# A nanobody against the strands of YcfL

The site on YcfL, an outer membrane lipoprotein from Vibrionaceae, poses a problem of mixed chemistry. Its strands and neighbouring loops offer backbone groups, hydrophobic side chains and charges of both signs. A binder must cover the nonpolar surface without burying polar groups that lack a partner.

Target sequence: MKYLSILLFAFALTACSTTTSGISIESSNQNVVIGNSSLANRLSIERATVGHNNGLMKAGVPVTSKINSDLELQYRFYWYDGQGLEISGSDSPWRQFILHGKDTMTLQAMARSLEAKQYRIYIREANY

Starting nanobody: EVQLVESGGGLVQAGGSLRLSCVASGITFGNGQMAWYRQPPGNERDWVATIRGDRTSYADSVKGRFTVSRDNAKNTLYLQMNSLEPEDTATYYCWDQKYDIWGQGTLVTVSS

Predicted structure:
């Protein structure tokens, strides 16, 4: 007797806050999450780097445009302690920037707390 | 060592104008990317305007009323604000993308 699976009700805990669809990369494992494939086709996101200045973590993520026209983009850093708990970013606005066609820019930020040991960056198209 | 200092804020009547300045020390602006943000009382800091090289862009709420510019000889970023509305009341911040640094802010109050 081998009959079968009950379709589990999908637990749609929409933990999806209304965060805009974009691309993210994590510093600790270089994991890339693509929530916007159109944007992902127009960008190359390099390895997330970690530095320090006066004990504070410094983030750096090089981004290159694959297209000839300008892109208006936003990015935001999220910081995590050594146990993977998010350190508050309520004062950290989305940074808006212009990426010229075929150009490379390094997106940088400094952690505001000595507790920061990891980061994630989100990159999305600008919404006016 | 690197600092941004905003000035030019104050009290102004609705419909009036102000020009904000942001002076840099420890760096030269060149064609780098800079922006203005504002933080209304009790709210989050919001993007206002960006300049990179000669390219500018603006938030919809300020388009046509505000103009961002810079004078590299004076190492100064400007925000010309015209047709001010009470909703423009905020602390205005200058931001430099390369160093990810902010000024201390300058308060603009628009009275009706």
């Amino acid at each position: 007797m081998k009959y079968l699976s009950i379709l589990l009700f999908a637990f749609a805990l929409t933990a999806c806050s209304t965060t805009t669809s974009g691309i993210s990369i994590e510093s600790s494992n270089q994991n890339v999450v693509i929530g916007n494939s159109s944007l992902a086709n127009r960008l190359s996101i390099e390895r997330a780097t970690v530095g320090h200045n006066n004990g504070l973590m410094k983030a750096g993520v090089p981004v290159t445009s694959k297209i000839n026209s300008d892109l208006e983009l936003q990015y935001r850093f999220y910081w995590y302690d050594g146990q993977g708990l998010e350190i508050s970013g309520s004062d950290s606005p989305w940074r808006q920037f212009i990426l010229h066609g075929k150009d490379t820019m390094t997106l940088q930020a400094m952690a505001r707390s000595l507790e920061a040991k990891q980061y994630r960056i989100y990159i999305r198209e600008a919404n006016y | 060592e690197v600092q941004l200092v905003e000035s030019g804020g104050g009290l102004v009547q609705a419909g009036g104008s102000l020009r904000l300045s942001c002076v840099a020390s420890g760096i030269t602006f060149g064609n780098g990317q800079m922006a203005w943000y504002r933080q209304p009382p009790g709210n989050e800091r919001d993007w206002v305007a960006t300049i990179r090289g000669d390219r500018t862009s603006y938030a919809d709420s300020v388009k046509g009323r505000f103009t961002v510019s810079r004078d590299n000889a004076k190492n100064t970023l400007y925000l010309q604000m015209n047709s001010l509305e009470p909703e423009d009341t905020a602390t205005y911040y200058c931001w430099d993308q390369k160093y990810d640094i902010w000024g201390q802010g300058t308060l603009v109050t628009v009275s009706s």

Numbering runs sequentially along each chain and follows no antibody scheme. Every structure here, and every gain, loss or lack of change, is a computed estimate rather than a measurement.

Initially, the binder's Gln33 in CDR1 and Thr50, Arg52 and Arg55 in CDR2 surround the target's Ile98. In CDR3, Trp95 and Asp100 meet the target's Arg95. The binder's framework also participates, with Tyr37 hydrogen-bonding to the target backbone. Each mutant is built on, and compared with, the best design so far, called the working design.

## CDR2 and the acidic patch

With R55K+Y58R, the modelled complex seems about as tightly bound. Arg55 forms salt bridges with the target's Asp70 and Glu72; lysine keeps only the first and packs against the target's His100 instead of Ile98. Binder position 58 goes from grazing the target's Tyr128 to no lasting contact. Retaining a positive charge may suffice here, but neither replacement is kept.

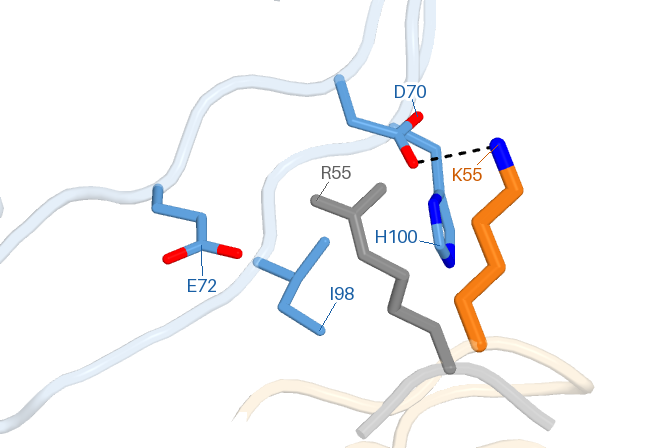
R55K beside the target's Asp70, Glu72, Ile98 and His100, with the old side chain gray, the new one orange and target residues blue. Only one of the repeated predictions is pictured each time, with dashes for its possible hydrogen bonds; a bond that most other predictions lack is treated as absent in the text.

## The loops around the target's Ile98 and Arg95

Computed for Q33R+S57T: much weaker binding. Gln33 lies against the target's Phe97 and Ile98 and hydrogen-bonds to the Ile98 backbone, while the binder's Ser57 makes only glancing contacts. Arginine may be too long and charged for position 33, although the mutant has no reliable pose to show this.

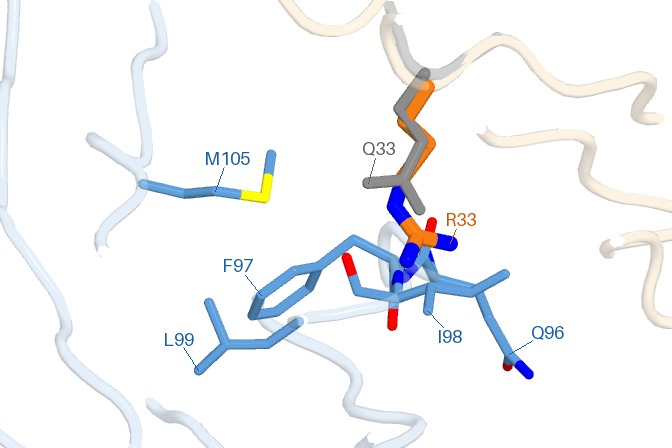
R52 aside, Q33R is laid onto the earlier pose near the target's Phe97, Ile98 and Met105.

R52I+Q97L, placed in the working design, shifts predicted binding unfavorably. Arg52 hydrogen-bonds to the target's Ile98 backbone and pairs with its Asp103; Gln97 hydrogen-bonds to its Thr106 backbone. Neither hydrocarbon side chain can form these bonds, and the mutant's placement is uncertain.

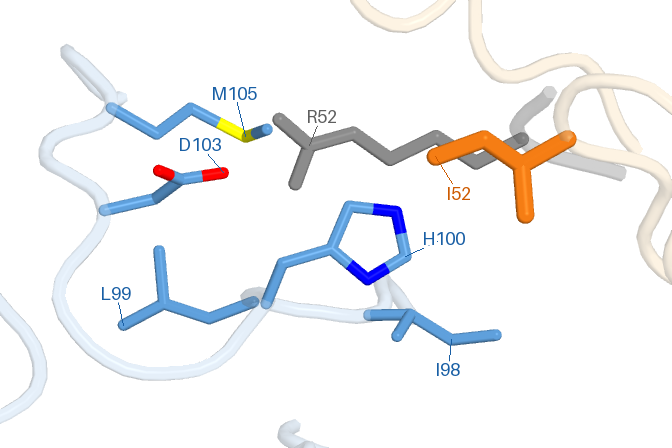
R52I near the target's Ile98, His100, Asp103 and Met105.

With Q33M+D100E, the modelled complex seems far more loosely bound. Methionine lacks the amide of Gln33. Glutamate keeps the charge with which Asp100 pairs with the target's Arg95, but its extra length may fit poorly beside the target's Gln108 and Ala109. Without a dependable structure, either could be responsible.

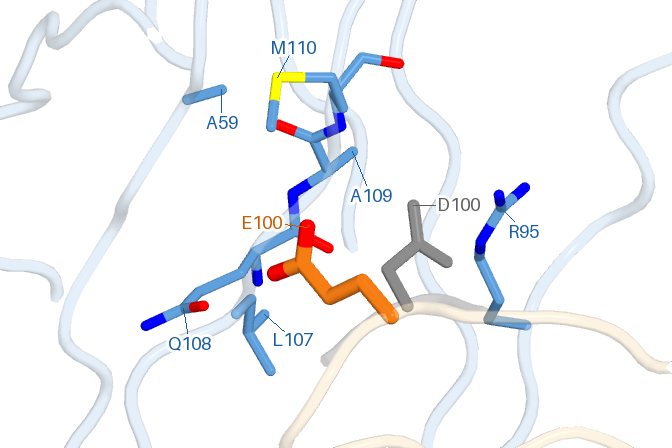
D100E laid onto the earlier pose near the target's Arg95, Gln108 and Ala109.

Computed for R52Q+W95D: weaker binding, with no settled pose. Glutamine gives up the salt bridge of Arg52, and aspartate removes the broad ring that Trp95 rests on the target's Tyr75 and Arg95. A carboxylate near arginine looks attractive, but may not repay the lost packing.

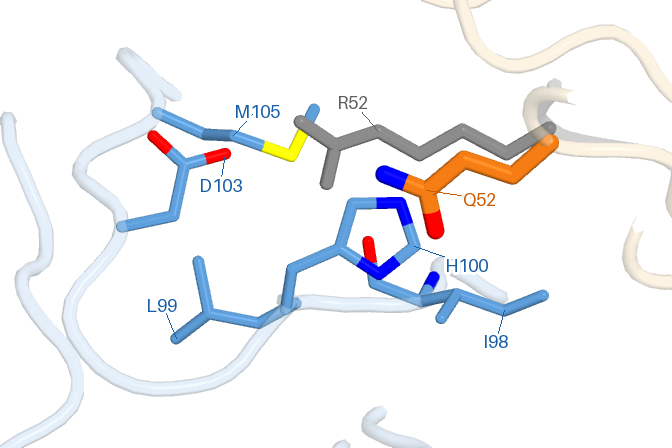
R52Q laid onto the earlier pose near the target's Ile98, His100 and Asp103.

R52S+Y58T shifts predicted binding strongly in the favorable direction and becomes the working design. Ser52 gives up arginine's salt bridge and backbone bond, but still touches the target's Ile98 and now hydrogen-bonds to its His100. The binder's Gln33 gains packing on the target's Met105, while Thr58 makes no lasting contact. A compact hydroxyl plausibly suits this spot, though the two replacements are not separated.

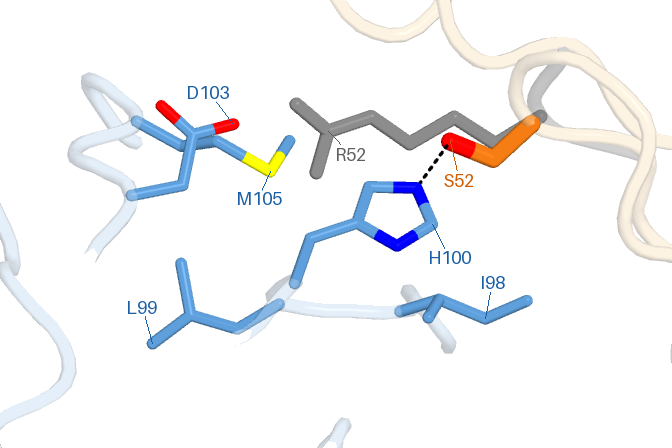
R52S near the target's Ile98, His100, Asp103 and Met105.

## CDR3 and its flanking contacts

With S52G+D100Y, the modelled complex seems much looser. Glycine removes the hydroxyl that bonds to the target's His100, and tyrosine replaces the charged partner of its Arg95 with a bulky ring. Both losses could matter, but no trustworthy pose emerges.

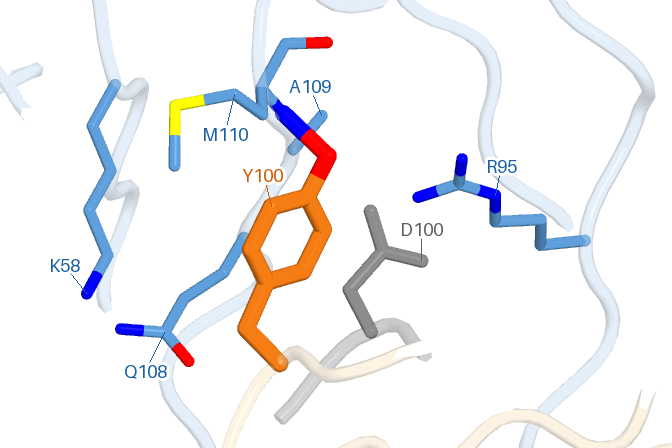
D100Y near the target's Arg95, Gln108, Ala109 and Met110.

Computed for Q33Y+K98L: far weaker binding. Tyr33 keeps the hydrogen bond to the target's Ile98 backbone but no longer packs on that residue. Where Lys98 makes a backbone hydrogen bond to the target's Gln108, Leu98 bonds backbone to backbone with its Met110 and packs on its Lys58, Gln108 and Ala109. The whole binder shifts, and its Arg45 and Trp47 leave the target's Pro93 and Gln96, respectively. The new contacts apparently fail to compensate for this displacement.

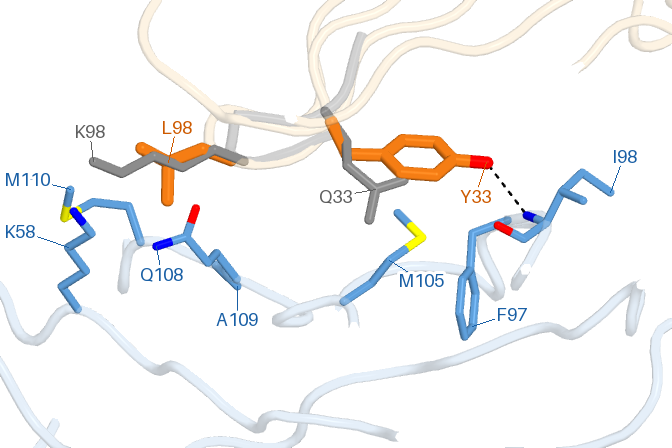
Q33Y+K98L, with the old binder laid onto the new pose, near the target's Phe97, Ile98, Gln108 and Met110.

K98H+D100G, placed in the working design, sharply lowers predicted binding and leaves the pose unresolved. Histidine could in principle keep the backbone bond of Lys98. Glycine, however, cannot pair with the target's Arg95 and may loosen CDR3, making it the likelier cause.

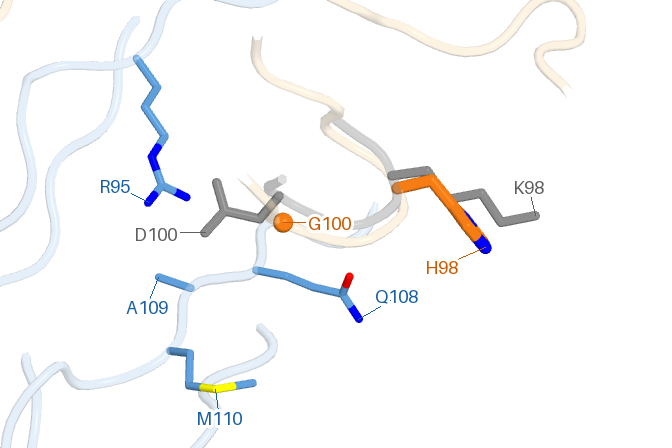
K98H+D100G near the target's Arg95, Gln108, Ala109 and Met110.

## CDR2 beside the target's Glu72 and His100

With S57P+T58Y, the modelled complex seems tighter, and both replacements enter the working design. Ser57, which by now hydrogen-bonds to the target's Glu72, yields to a proline that packs on its Ile98. The restored Tyr58 makes no steady contact. The binder's Thr50 and Ser52 lose their packing on Ile98, and Arg55 its packing on the target's Asp70, so contacts explain the gain only partly. Nonpolar cover from position 57 may help.

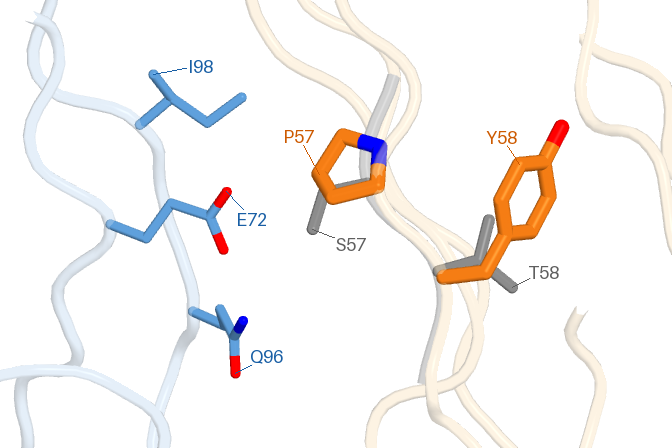
S57P+T58Y near the target's Glu72, Gln96 and Ile98.

Computed for S52G+Y99A: weaker binding. The hydrogen bond from Ser52 to the target's His100 disappears, and the binder's Arg55 moves its packing from the target's Ile98 to Glu72. Tyr99 only brushes the target's Gln108, so the missing hydroxyl at position 52 is the simpler explanation, though tyrosine might support its own loop.

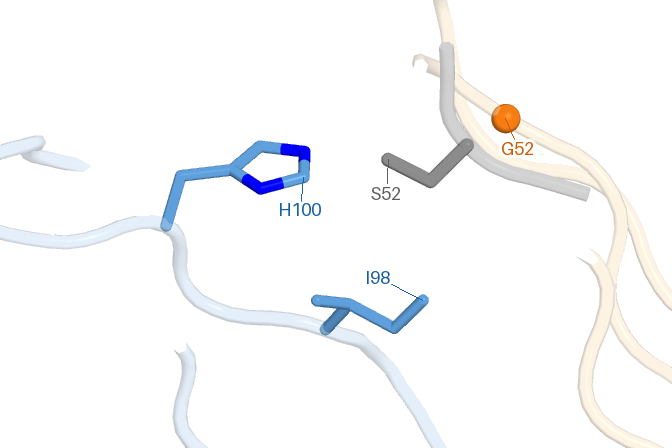
S52G near the target's Ile98 and His100.

S52T+R55H shifts predicted binding steeply downward. Both new side chains touch the target's Ile98, but Thr52 misses the bond to its His100 despite having a hydroxyl. His55, shorter than arginine and mostly neutral, loses both salt bridges to the target's acidic patch. Packing alone seems a poor substitute.

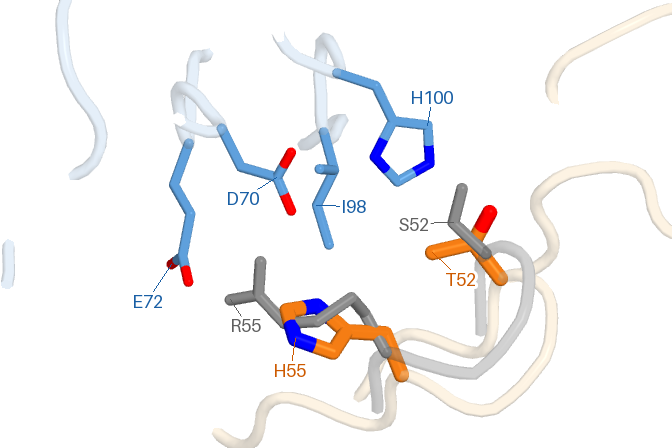
S52T+R55H near the target's Asp70, Glu72, Ile98 and His100.

## The rim at binder position 99

With Q33M+Y99H, the modelled complex seems far more loosely bound. Met33 still packs on the target's Phe97 and Met105 but loses both the packing and the backbone bond at Ile98; His99 has no steady partner. The binder's Ser52, Arg55 and Trp95 also lose contacts with the target's His100, Glu72 and Tyr75, respectively. This suggests that a hydrogen bond from position 33 helps align the wider interface.

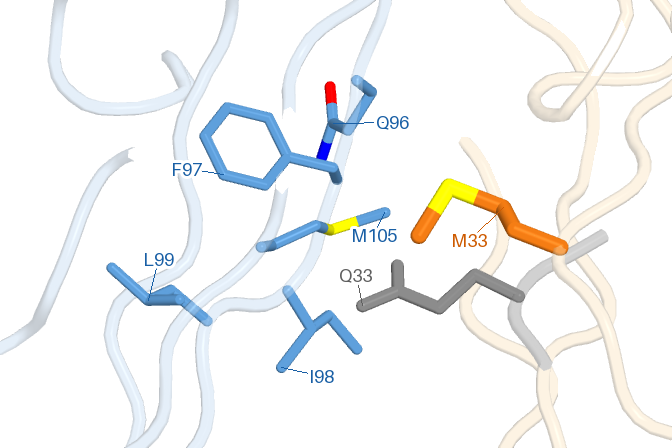
Q33M near the target's Phe97, Ile98 and Met105.

Computed for W95D+Y99H: much weaker binding, without a credible pose. Aspartate again removes the ring covering the target's Tyr75 and Arg95. Since His99 appears in the preceding mutant too, it may share the blame despite its peripheral position.

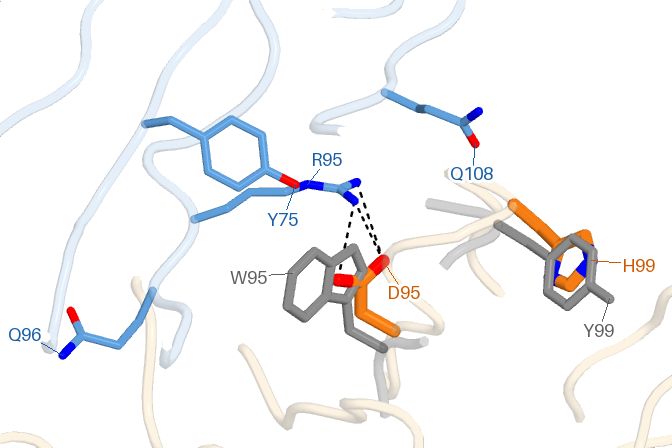
W95D+Y99H near the target's Tyr75, Arg95 and Gln108.

S52N+Y99N, placed in the working design, greatly reduces predicted binding. Asn52 packs on the target's Ile98 but, like threonine, misses its His100. Asn99 loses tyrosine's slight contact, and the neighbouring Lys98 loses its backbone bond to the target's Gln108. Polarity alone at position 52 appears insufficient, and CDR3 may also be disturbed.

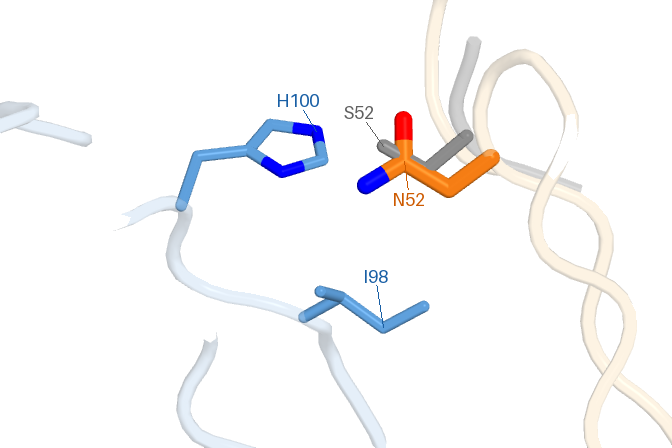
S52N near the target's Ile98 and His100.

## CDR1 and CDR2 along the strand

With Q33N+P57I, the modelled complex seems more tightly bound, and the pair is kept. The shorter amide of Asn33 gives up the target's Met105 but preserves packing on Phe97 and Ile98 and the backbone bond. Ile57 extends proline's contact with Ile98 to the target's Glu72 and Gln96. The binder's Tyr37 and Thr50 gain hydrogen bonds to the backbone of the target's Trp94 and Gln96, and Ser52 touches Ile98 again, while the binder's Gln97 releases the target's Met105 and Thr106. Together, the replacements may seat the nanobody more closely along the strand.

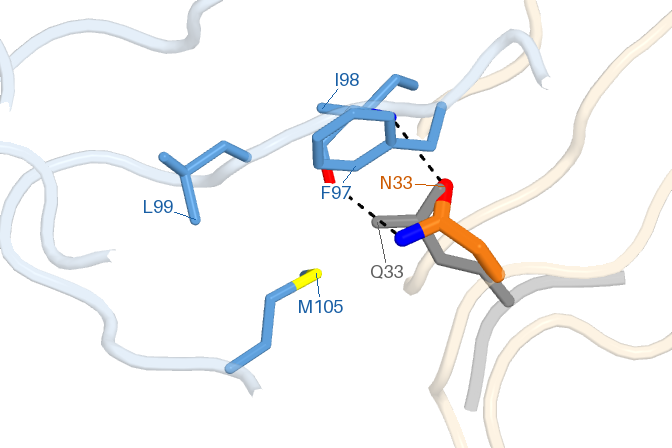
Q33N near the target's Phe97, Ile98 and Met105.

## What the site asks of a binder

This last mutant is the best overall. It differs from the start by Q33N+R52S+S57I, has a confidently modelled interface and is predicted to bind far better.

Final sequence: EVQLVESGGGLVQAGGSLRLSCVASGITFGNGNMAWYRQPPGNERDWVATISGDRTIYADSVKGRFTVSRDNAKNTLYLQMNSLEPEDTATYYCWDQKYDIWGQGTLVTVSS

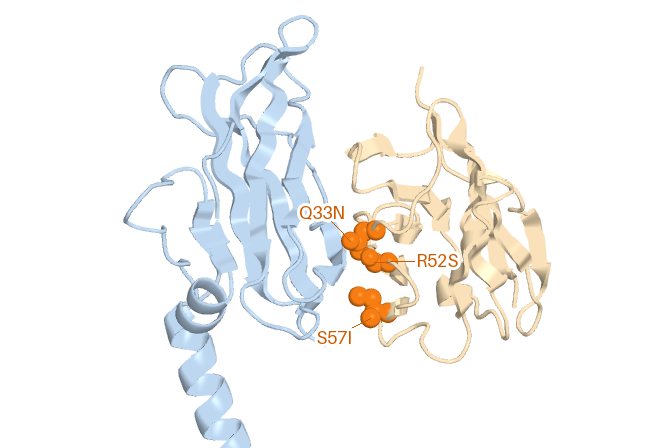
The final complex, with the target pale blue, the binder pale orange and side chains that differ from the start as orange spheres.

The predictions favor a close fit around the target's Ile98: an amide at binder position 33 to bond with its backbone, and a nonpolar side chain such as isoleucine at 57 to cover it. They favor serine at 52 facing the target's His100, and a long positive side chain at 55 facing its Asp70 and Glu72. Around the target's Arg95, they favor the binder's Trp95 for packing and Asp100 for charge pairing, supported by framework contacts from Tyr37, Arg45, Trp47 and Trp102.

The models discourage arginine, methionine or tyrosine at binder position 33, losing the His100 bond from Ser52, and removing the charges at 55 or 100. Lys98 and Tyr99 are also safer left alone, whereas position 58 makes little direct contact. Because every mutant carries two replacements, these preferences remain inferences from pairs.